# Editing an antibody Fv against ribosomal protein uL29

The surface covered by this antibody lay mostly on helices of uL29, a protein of the large ribosomal subunit, here from the Bacteroidota/Chlorobiota group. It mixed acidic and polar side chains with hydrophobic ones, and took in the N-terminus and a loop between helices.

Target sequence: MKPSKPADLRHLTDAELEQQMKDNESSLVDMQFNLAVGTLENPSAIPILKRDIARMKTILNERSRSGEVV

Starting Fv, heavy (VH) and light (VL) chains: VH: EVQLVESGGGLVQPGGSLRLSCVASGLNFDLYAYSWVRQAPGKGLEWVSAISGFNGNTYYSDSVKGRFTISRDSSMNTLYLQMDSLRVEDTAVYFCARSPLHFGKFSGGGIKRFHYWGQGTLVTVSS VL: QSVVTQPPSVSAAPGQKVTISCSGGSFNDGGVLVSWYQQLPGTAPKLLIYDNNKRLSGIPDRFSGSKSGTSATLDITGLQTGDEADYYCGTADDSLNAYVFGGGTKLTVL

Predicted structure:
């Protein structure tokens, strides 16, 4: 599993980014629960999802500062 | 924009074979689970098969086990369904659908919910 | 194995409320999460509600979901003629390693 490319994330609209962040945050909660109970197959996915969430937040913040609506 | 586009449907005789494709665009293919969902004419939705983008694990409904094979080519962002030993009851519109990856207690197909759907491709099995 | 059951049809007048039910023996497990899908005639399904009661971004708040006991419900208020569709509930079933849809409910707006 590898992180999303910033260019791919920048093709998403604001609404798509917001929904994708909600989905990734939900997946992260599930992974953290499974890590805690010892059932997570690949724990390295947690930092990858955290990085993708942070990148999406950065893109939305950039668009908000510029007044751009995508 | 997230898009799923199916192809490969057609007319085939019972006992024949057909391969469906679904091209996914918009996001990293490995971050999702993918399914085939079918709908026979005038009938409801039936889940057919899933593959996890995360670990490549495959899952099948009992109705298709041993006859259908789901696969992927991540470099092409493409999902496949190889359908063998086709029966008249396999006649349906076949949809490609994408789910967020789900880990943990409902880890069956990696499936949480089907947020994105393709338009479907019609498979007709008739003599 | 889960069997997920829906009534085959419901109807109501424009502006009214309708409730579509979805029953499953596994639904009283708090870890079982139900989704709702709308399928307009001749189109692919569309996700409305996930995780029992969460609305997908862009779905009007006149659509709402809940789960209690062995039952899940989709409520639609302020019915519009454009709401005529088939509605499906669905859930993952870990015992089958499968996803299960209900049989679908046809909504007619009279």
């Amino acid at each position: 599993m590898k992180p999303s490319k910033p260019a791919d994330l920048r093709h998403l609209t604001d609404a798509e980014l917001e929904q994708q962040m909600k989905d990734n945050e939900s997946s992260l909660v599930d992974m953290q629960f499974n890590l805690a109970v010892g059932t997570l197959e690949n724990p390295s996915a947690i930092p990858i999802l955290k990085r993708d969430i942070a990148r999406m937040k950065t893109i939305l913040n950039e668009r908000s500062r510029s007044g751009e609506v995508v | 924009e997230v898009q799923l586009v199916e192809s490969g449907g057609g007319l085939v005789q019972p006992g024949g074979s057909l391969r469906l494709s679904c091209v996914a665009s918009g996001l990293n293919f490995d971050l999702y689970a993918y399914s085939w969902v079918r709908q026979a004419p005038g009938k409801g939705l039936e889940w057919v098969s899933a593959i996890s983008g995360f670990n490549g694990n495959t899952y099948y409904s009992d109705s298709v086990k041993g006859r259908f094979t789901i696969s992927r080519d991540s470099s092409m962002n493409t999902l496949y369904l190889q359908m063998d030993s086709l029966r008249v009851e396999d006649t349906a519109v076949y949809f490609c659908a994408r789910s967020p990856l789900h880990f943990g207690k409902f880890s069956g197909g990696g499936i949480k919910r089907f947020h994105y759907w393709g338009q479907g491709t019609l498979v007709t099995v008739s003599s | 194995q889960s069997v997920v059951t829906q009534p085959p049809s419901v109807s109501a007048a424009p502006g009214q409320k309708v409730t579509i039910s979805c029953s499953g023996g596994s639904f009283n497990d708090g870890g079982v999460l139900v989704s709702w899908y709308q399928q307009l005639p001749g189109t692919a399904p569309k996700l409305l509600i996930y995780d029992n009661n969460k609305r997908l971004s862009g779905i009007p708040d006149r659509f709402s979901g809940s789960k209690s006991g062995t039952s899940a419900t989709l409520d639609i208020t302020g019915l519009q003629t454009g709401d005529e569709a088939d509605y499906y509930c669905g859930t993952a079933d870990d015992s089958l390693n499968a996803y299960v849809f209900g049989g679908g409910t046809k909504l007619t707006v009279l």

Every structure and binding outcome here came from a prediction model, and none was measured in an assay. Residues were numbered sequentially along each chain, without an antibody numbering scheme. Each round was compared with the parent sequence, meaning the best design up to that point. The first parent was the starting Fv, which the model could not place on the target with confidence.

## The CDRs and neighboring framework

Round 1 made light S57->A, and predicted affinity stayed about level. The edit removed a hydroxyl from CDR-L2. Neither version had a reliable pose, so there was no telling whether that hydroxyl had a partner.

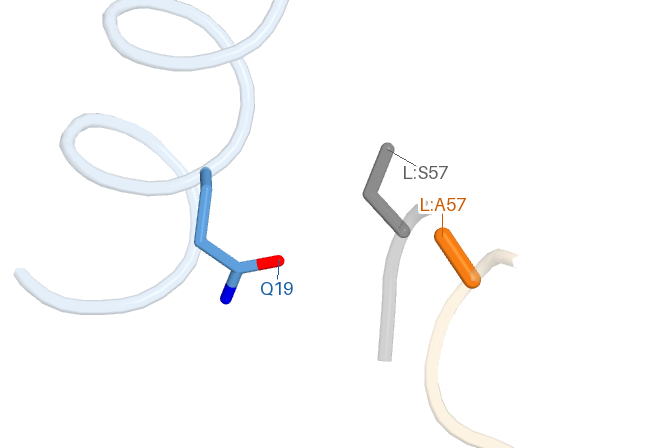
Light S57->A near target Q19, with the old side chain gray, the new one orange and target residues blue, as in every close-up. In every panel, a dashed line is a polar contact in that particular model; the description keeps to bonds found in a majority of the models.

In round 2, heavy R113->N was predicted to be harmless. A long, positive side chain in CDR-H3 became a short, neutral amide, and the Fv's placement remained uncertain.

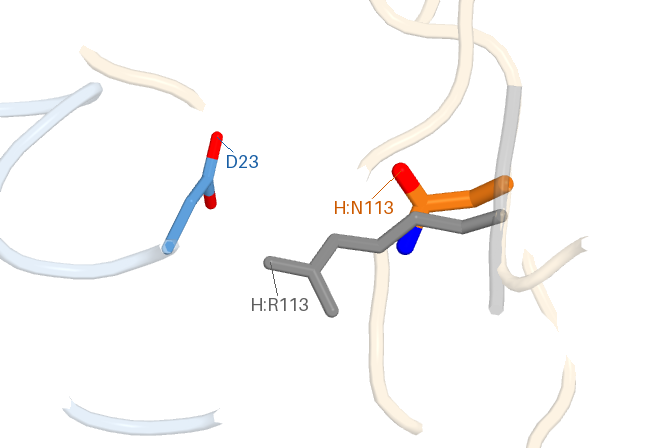
Heavy R113->N, shown with target D23.

Round 3 combined heavy F54->S/R113->N, with no appreciable change in predicted binding. On top of the lost charge, an aromatic ring in CDR-H2 gave way to a small polar group. No dependable contacts emerged at either position.

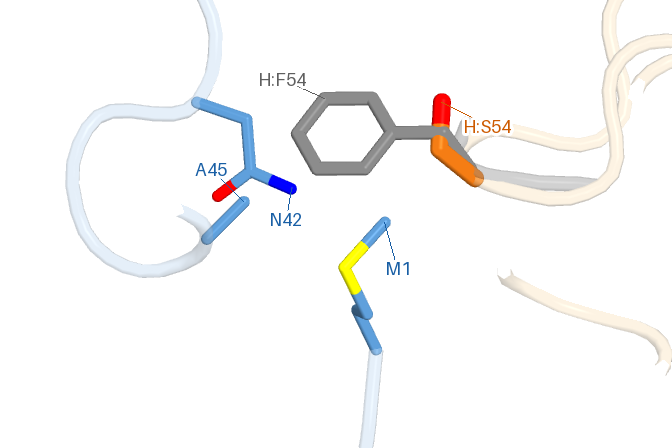
Heavy F54->S beside target M1, N42 and A45.

Heavy G26->S, in round 4, left the modelled interaction about as strong as before. The glycine in CDR-H1 had no trustworthy placement, whereas the serine grazed target D8 and H11. So light a touch was presumably too little to matter.

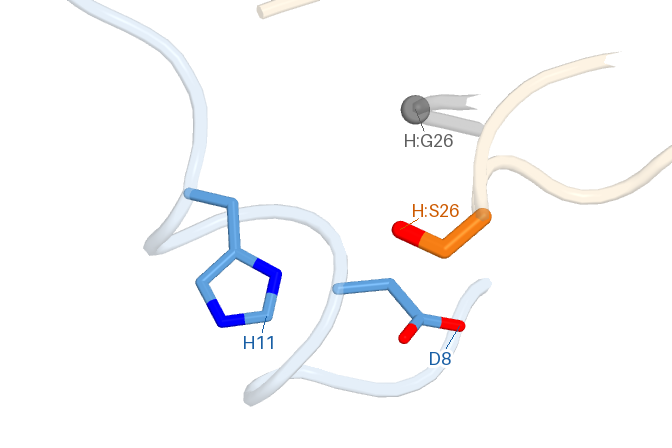
Heavy G26->S with target D8 and H11.

Round 5 tried heavy F54->L, and the Fv was predicted to bind about equally well. Leucine kept the position hydrophobic but removed the ring. As with serine, the pose was too uncertain to reveal a preference.

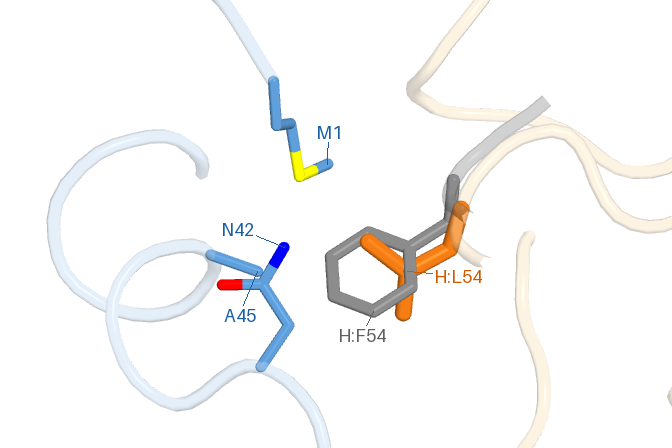
Heavy F54->L next to target M1, N42 and A45.

Light L56->I made no real difference to predicted affinity in round 6. It moved the branch of a hydrophobic CDR-L2 side chain closer to the backbone, and the docking remained unresolved.

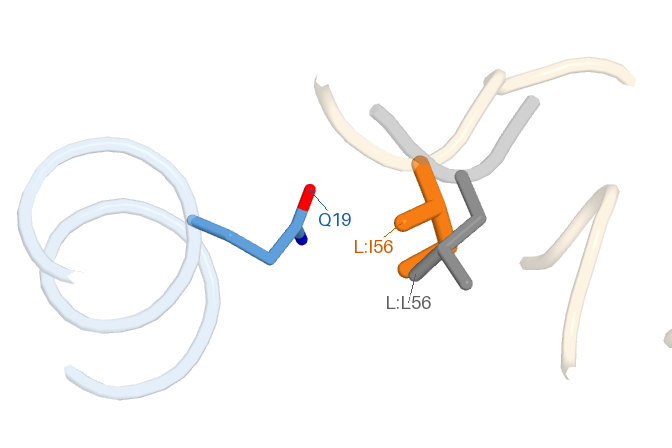
Light L56->I, drawn with target Q19.

In round 7, light Y50->A was predicted to be neutral. It stripped a large aromatic side chain from the framework just before CDR-L2. With no settled interface, this said little about whether the tyrosine was dispensable.

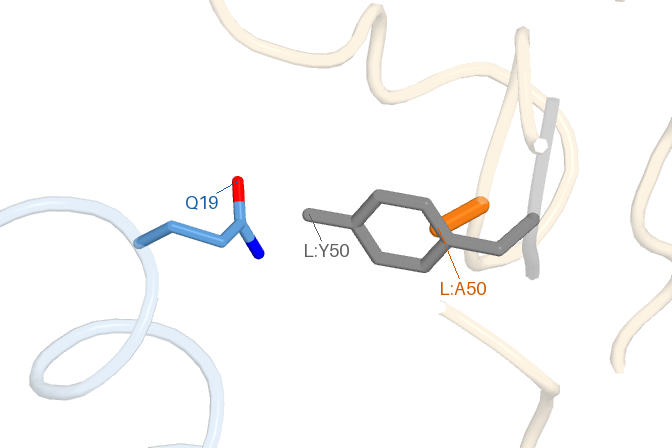
Light Y50->A and target Q19.

Round 8 introduced light S57->T, and predicted binding held steady. Threonine kept the hydroxyl and added a methyl group, but neither residue could be assigned a partner on the target.

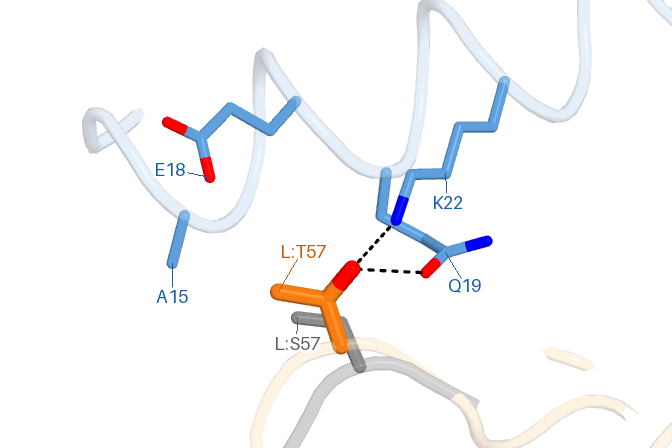
Light S57->T with target A15, E18, Q19 and K22.

With heavy K112->H in round 9, the modelled interaction grew neither stronger nor weaker. A flexible, positive side chain in CDR-H3 became a shorter, mostly neutral ring, and again no clear binding mode appeared.

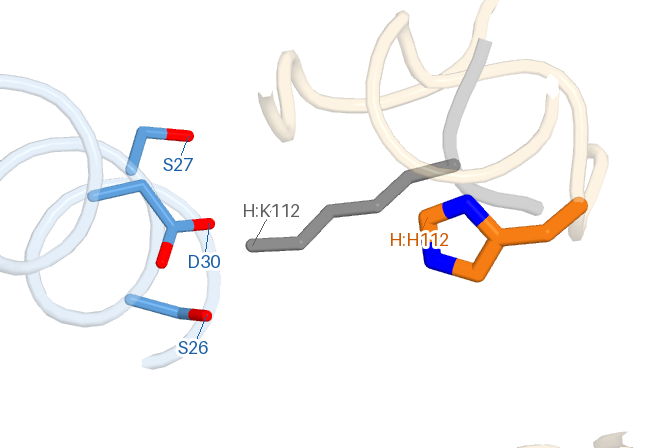
Heavy K112->H near target S26, S27 and D30.

Round 10 made heavy G110->N, which was predicted to be harmless. Replacing a glycine can restrict a loop, but CDR-H3 still found no definite place on the target. None of the edits so far was carried forward.

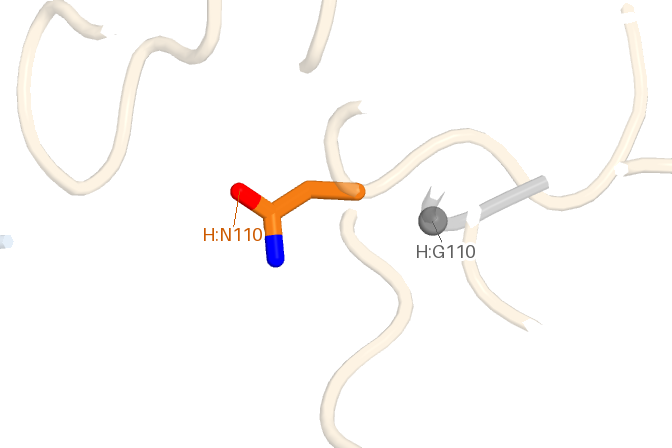
Heavy G110->N, with no target residue close enough to draw.

## The base of CDR-H3

In round 11, heavy H115->T raised predicted affinity sharply. The histidine version had no reliable pose, while the threonine version docked with heavy T115 hydrogen-bonded to target D23, an aspartate on a helix.

A threonine hydroxyl is a good donor for a carboxylate, and its compact side chain may have let the base of CDR-H3 sit closer than the histidine ring allowed. The gain probably reflected the whole interface settling as well as the new bond. This design became the parent sequence.

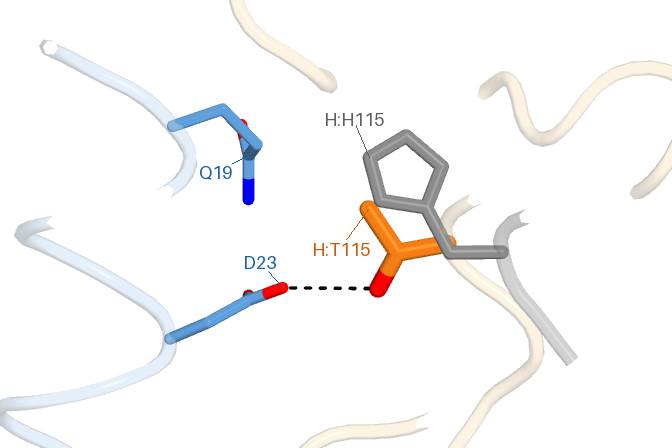
Heavy H115->T beside target Q19 and D23.

## CDR-H1, CDR-H3 and the surface they faced

Round 12 tried heavy N28->D, and predicted affinity hardly moved. Asparagine and aspartate in this CDR-H1 position both hydrogen-bonded to the backbone of target K2. They are similar in shape and can both accept a hydrogen bond, which may explain the tolerance. Heavy L27 lost its packing against target L12 at no evident net cost, and the parent was retained.

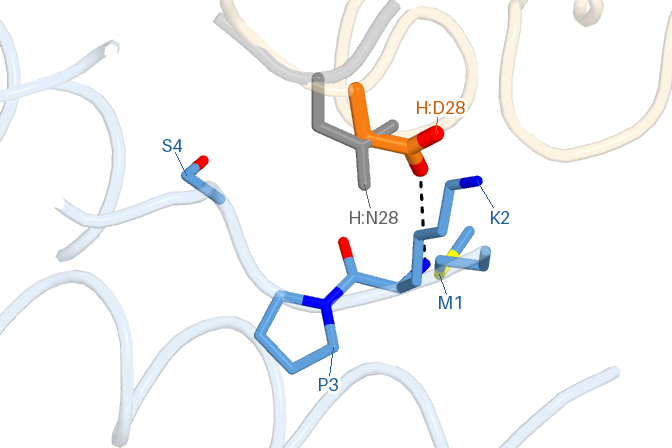
Heavy N28->D with target M1, K2, P3 and S4.

Round 13 paired heavy Y32->L/R113->Y, and the Fv was predicted to bind better. In CDR-H1, heavy Y32 had rested against target Q20 and hydrogen-bonded to it, whereas leucine only brushed it. In CDR-H3, heavy R113 had formed a salt bridge with target D23; tyrosine instead hydrogen-bonded to that aspartate and packed against it. Light S57 also lost its hydrogen bond to target K22.

A tyrosine can satisfy a carboxylate while covering nearby surface with its ring, which could be worth more than an exposed salt bridge. Neither edit was tested alone, however, so the credit belonged to the pair. Both entered the parent sequence.

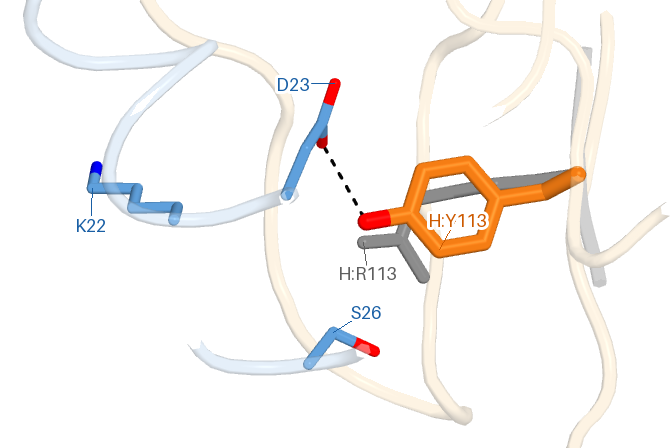
Heavy R113->Y near target K22, D23 and S26.

In round 14, heavy P100->L/G104->S made the modelled interaction much weaker. In the parent, heavy P100 lay against target D23 and heavy G104 only skimmed target N34. The variant could no longer be docked with confidence.

Proline restricts a backbone, and glycine permits turns that other residues resist, so either replacement could have reshaped CDR-H3. The larger leucine might also have crowded the target helix. The round could not separate these possibilities, and both edits were dropped.

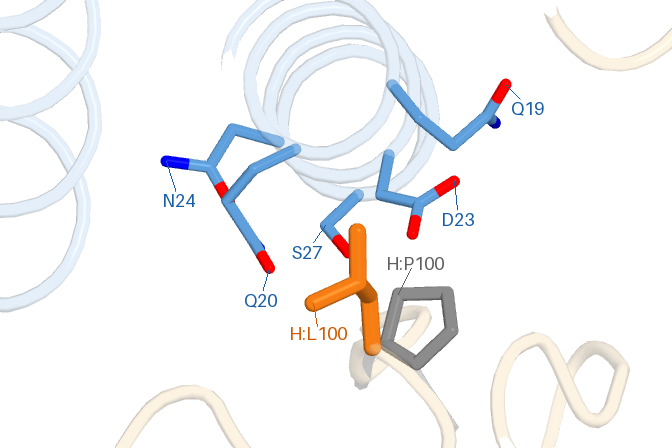
Heavy P100->L, with the variant laid onto the earlier design's pose, beside target Q19, Q20, D23, N24 and S27.

Round 15 made heavy L31->Y/Y113->R, a combination predicted to be very harmful. Heavy L31 had packed against a hydrophobic patch of target M1, I48 and L49. Tyrosine kept those contacts and also reached target D52, packing against it and hydrogen-bonding to it. At heavy position 113, arginine restored the salt bridge to target D23 in place of the tyrosine's hydrogen bond and packing.

The added contacts did not explain the decline. The bulkier ring at heavy position 31 may have fitted poorly, or the loss of heavy Y113 may have been costly, especially with heavy Y32 already gone. Neither edit could be blamed alone, and the parent stood.

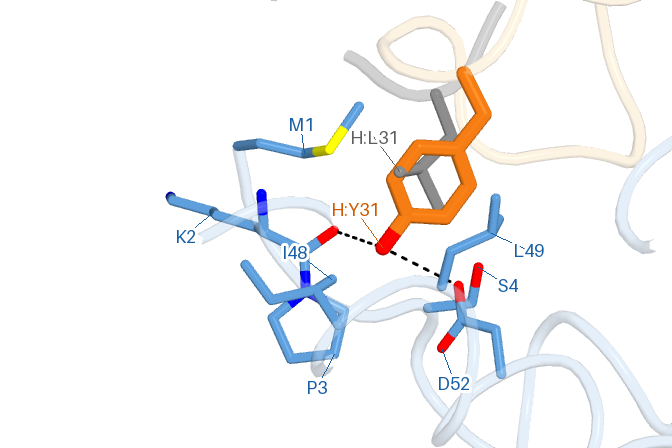
Heavy L31->Y among target M1, K2, P3, S4, I48, L49 and D52.

Heavy L101->P, in round 16, was predicted to be harmless despite a rearranged interface. The backbone at this CDR-H3 position kept its hydrogen bond to target S27, and proline added packing against target S27 and L49. Heavy L27 came to rest on target L9, and the backbone of heavy G109 gained hydrogen bonds to target S27 and D30.

In exchange, heavy F54 left target A45, and both heavy H102 and the backbone of heavy F103 lost their hydrogen bonds to target D30. Gains and losses apparently balanced, and the edit was not kept.

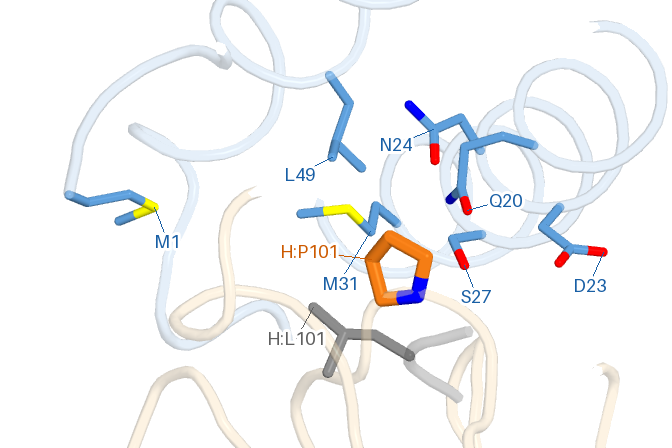
Heavy L101->P with target M1, Q20, D23, N24, S27, M31 and L49.

## CDR-L2 and the end of CDR-H3

Round 17 returned to light S57->T, and predicted affinity rose. Serine had hydrogen-bonded to target Q19 through both its backbone and its side chain. Threonine preserved that bonding, packed against target A15 and Q19, and added a hydrogen bond to target K22.

The extra methyl group probably filled space against the helix and helped orient the hydroxyl. The same edit had been neutral in round 8, which suggested that it needed an already docked Fv to be useful. This time it joined the parent sequence.

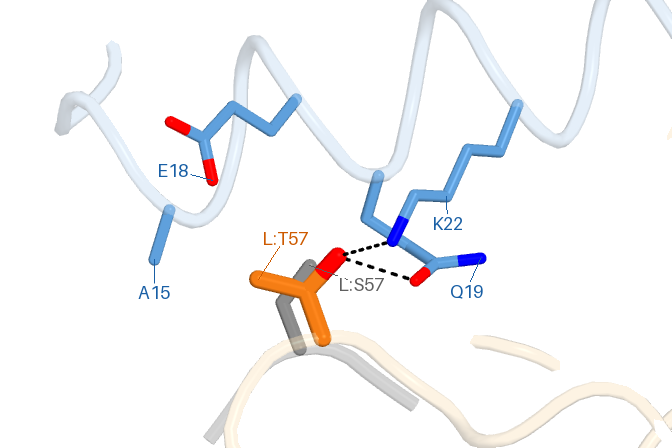
Light S57->T alongside target A15, E18, Q19 and K22.

In round 18, heavy Y116->H was predicted to bind far worse. The tyrosine at the end of CDR-H3 had made only glancing contact with target E16 and Q19, and histidine made no consistent contact. The losses extended further: the backbone of heavy E1 no longer hydrogen-bonded to the backbone of target H11, heavy L31 left target I48, and heavy F103 left target L40.

The tyrosine's own contacts seemed too slight to explain so large a drop. It may instead have supported the loop or the angle at which the Fv approached. The edit was discarded.

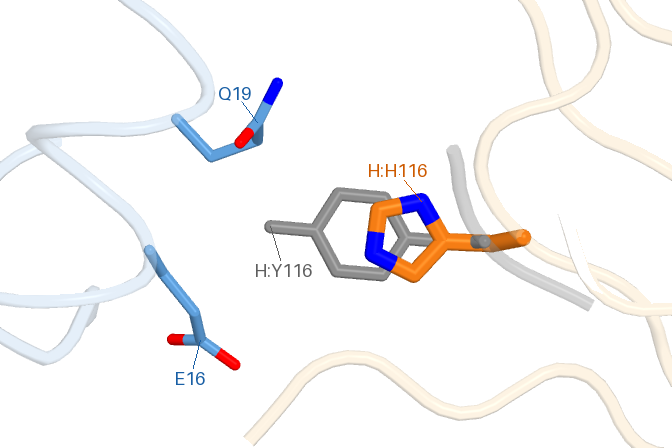
Heavy Y116->H near target E16 and Q19.

## The interface as a whole

The best design was that of round 17, carrying heavy Y32->L/R113->Y/H115->T and light S57->T. It was predicted to bind far better than the starting Fv, although its modelled interface was only moderately confident.

Final sequence: VH: EVQLVESGGGLVQPGGSLRLSCVASGLNFDLLAYSWVRQAPGKGLEWVSAISGFNGNTYYSDSVKGRFTISRDSSMNTLYLQMDSLRVEDTAVYFCARSPLHFGKFSGGGIKYFTYWGQGTLVTVSS VL: QSVVTQPPSVSAAPGQKVTISCSGGSFNDGGVLVSWYQQLPGTAPKLLIYDNNKRLTGIPDRFSGSKSGTSATLDITGLQTGDEADYYCGTADDSLNAYVFGGGTKLTVL

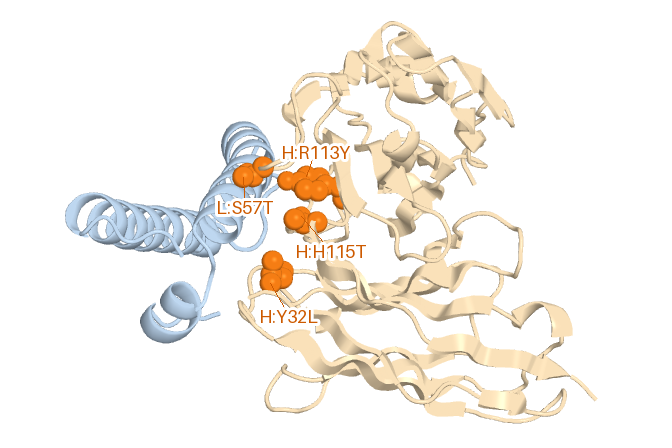
The final complex, with the target pale blue, the binder pale orange and side chains that differ from the start as orange spheres.

The predictions favored neutral hydroxyl-bearing side chains that could both bond to and pack against the central target helix. Heavy T115 and Y113 did so at target D23, and light T57 did so at target Q19 while reaching A15 and K22. The threonines had the clearest support, since each was tested alone; heavy Y113 was favored only in combination with heavy L32.

Other polar partners lined the same helix: heavy R98 bonded to target Q20, light D51 to target S26, and heavy H102 and K112 to target D30, the lysine through a salt bridge. Hydrophobic side chains covered the flanks, with heavy L27 on target L12, heavy L31 on target M1, I48 and L49, heavy F54 on target M1 and A45, and heavy F103 on target M31 and L40. These were features of the model, and none was shown individually to be essential.

The predictions argued against histidine at heavy position 115 or 116, and against the heavy-chain pairs P100->L/G104->S and L31->Y/Y113->R. Overall, they favored compact hydroxyl groups facing target D23 and Q19, leucine on the hydrophobic patch, and keeping heavy P100, G104 and Y116, which may have held CDR-H3 in shape.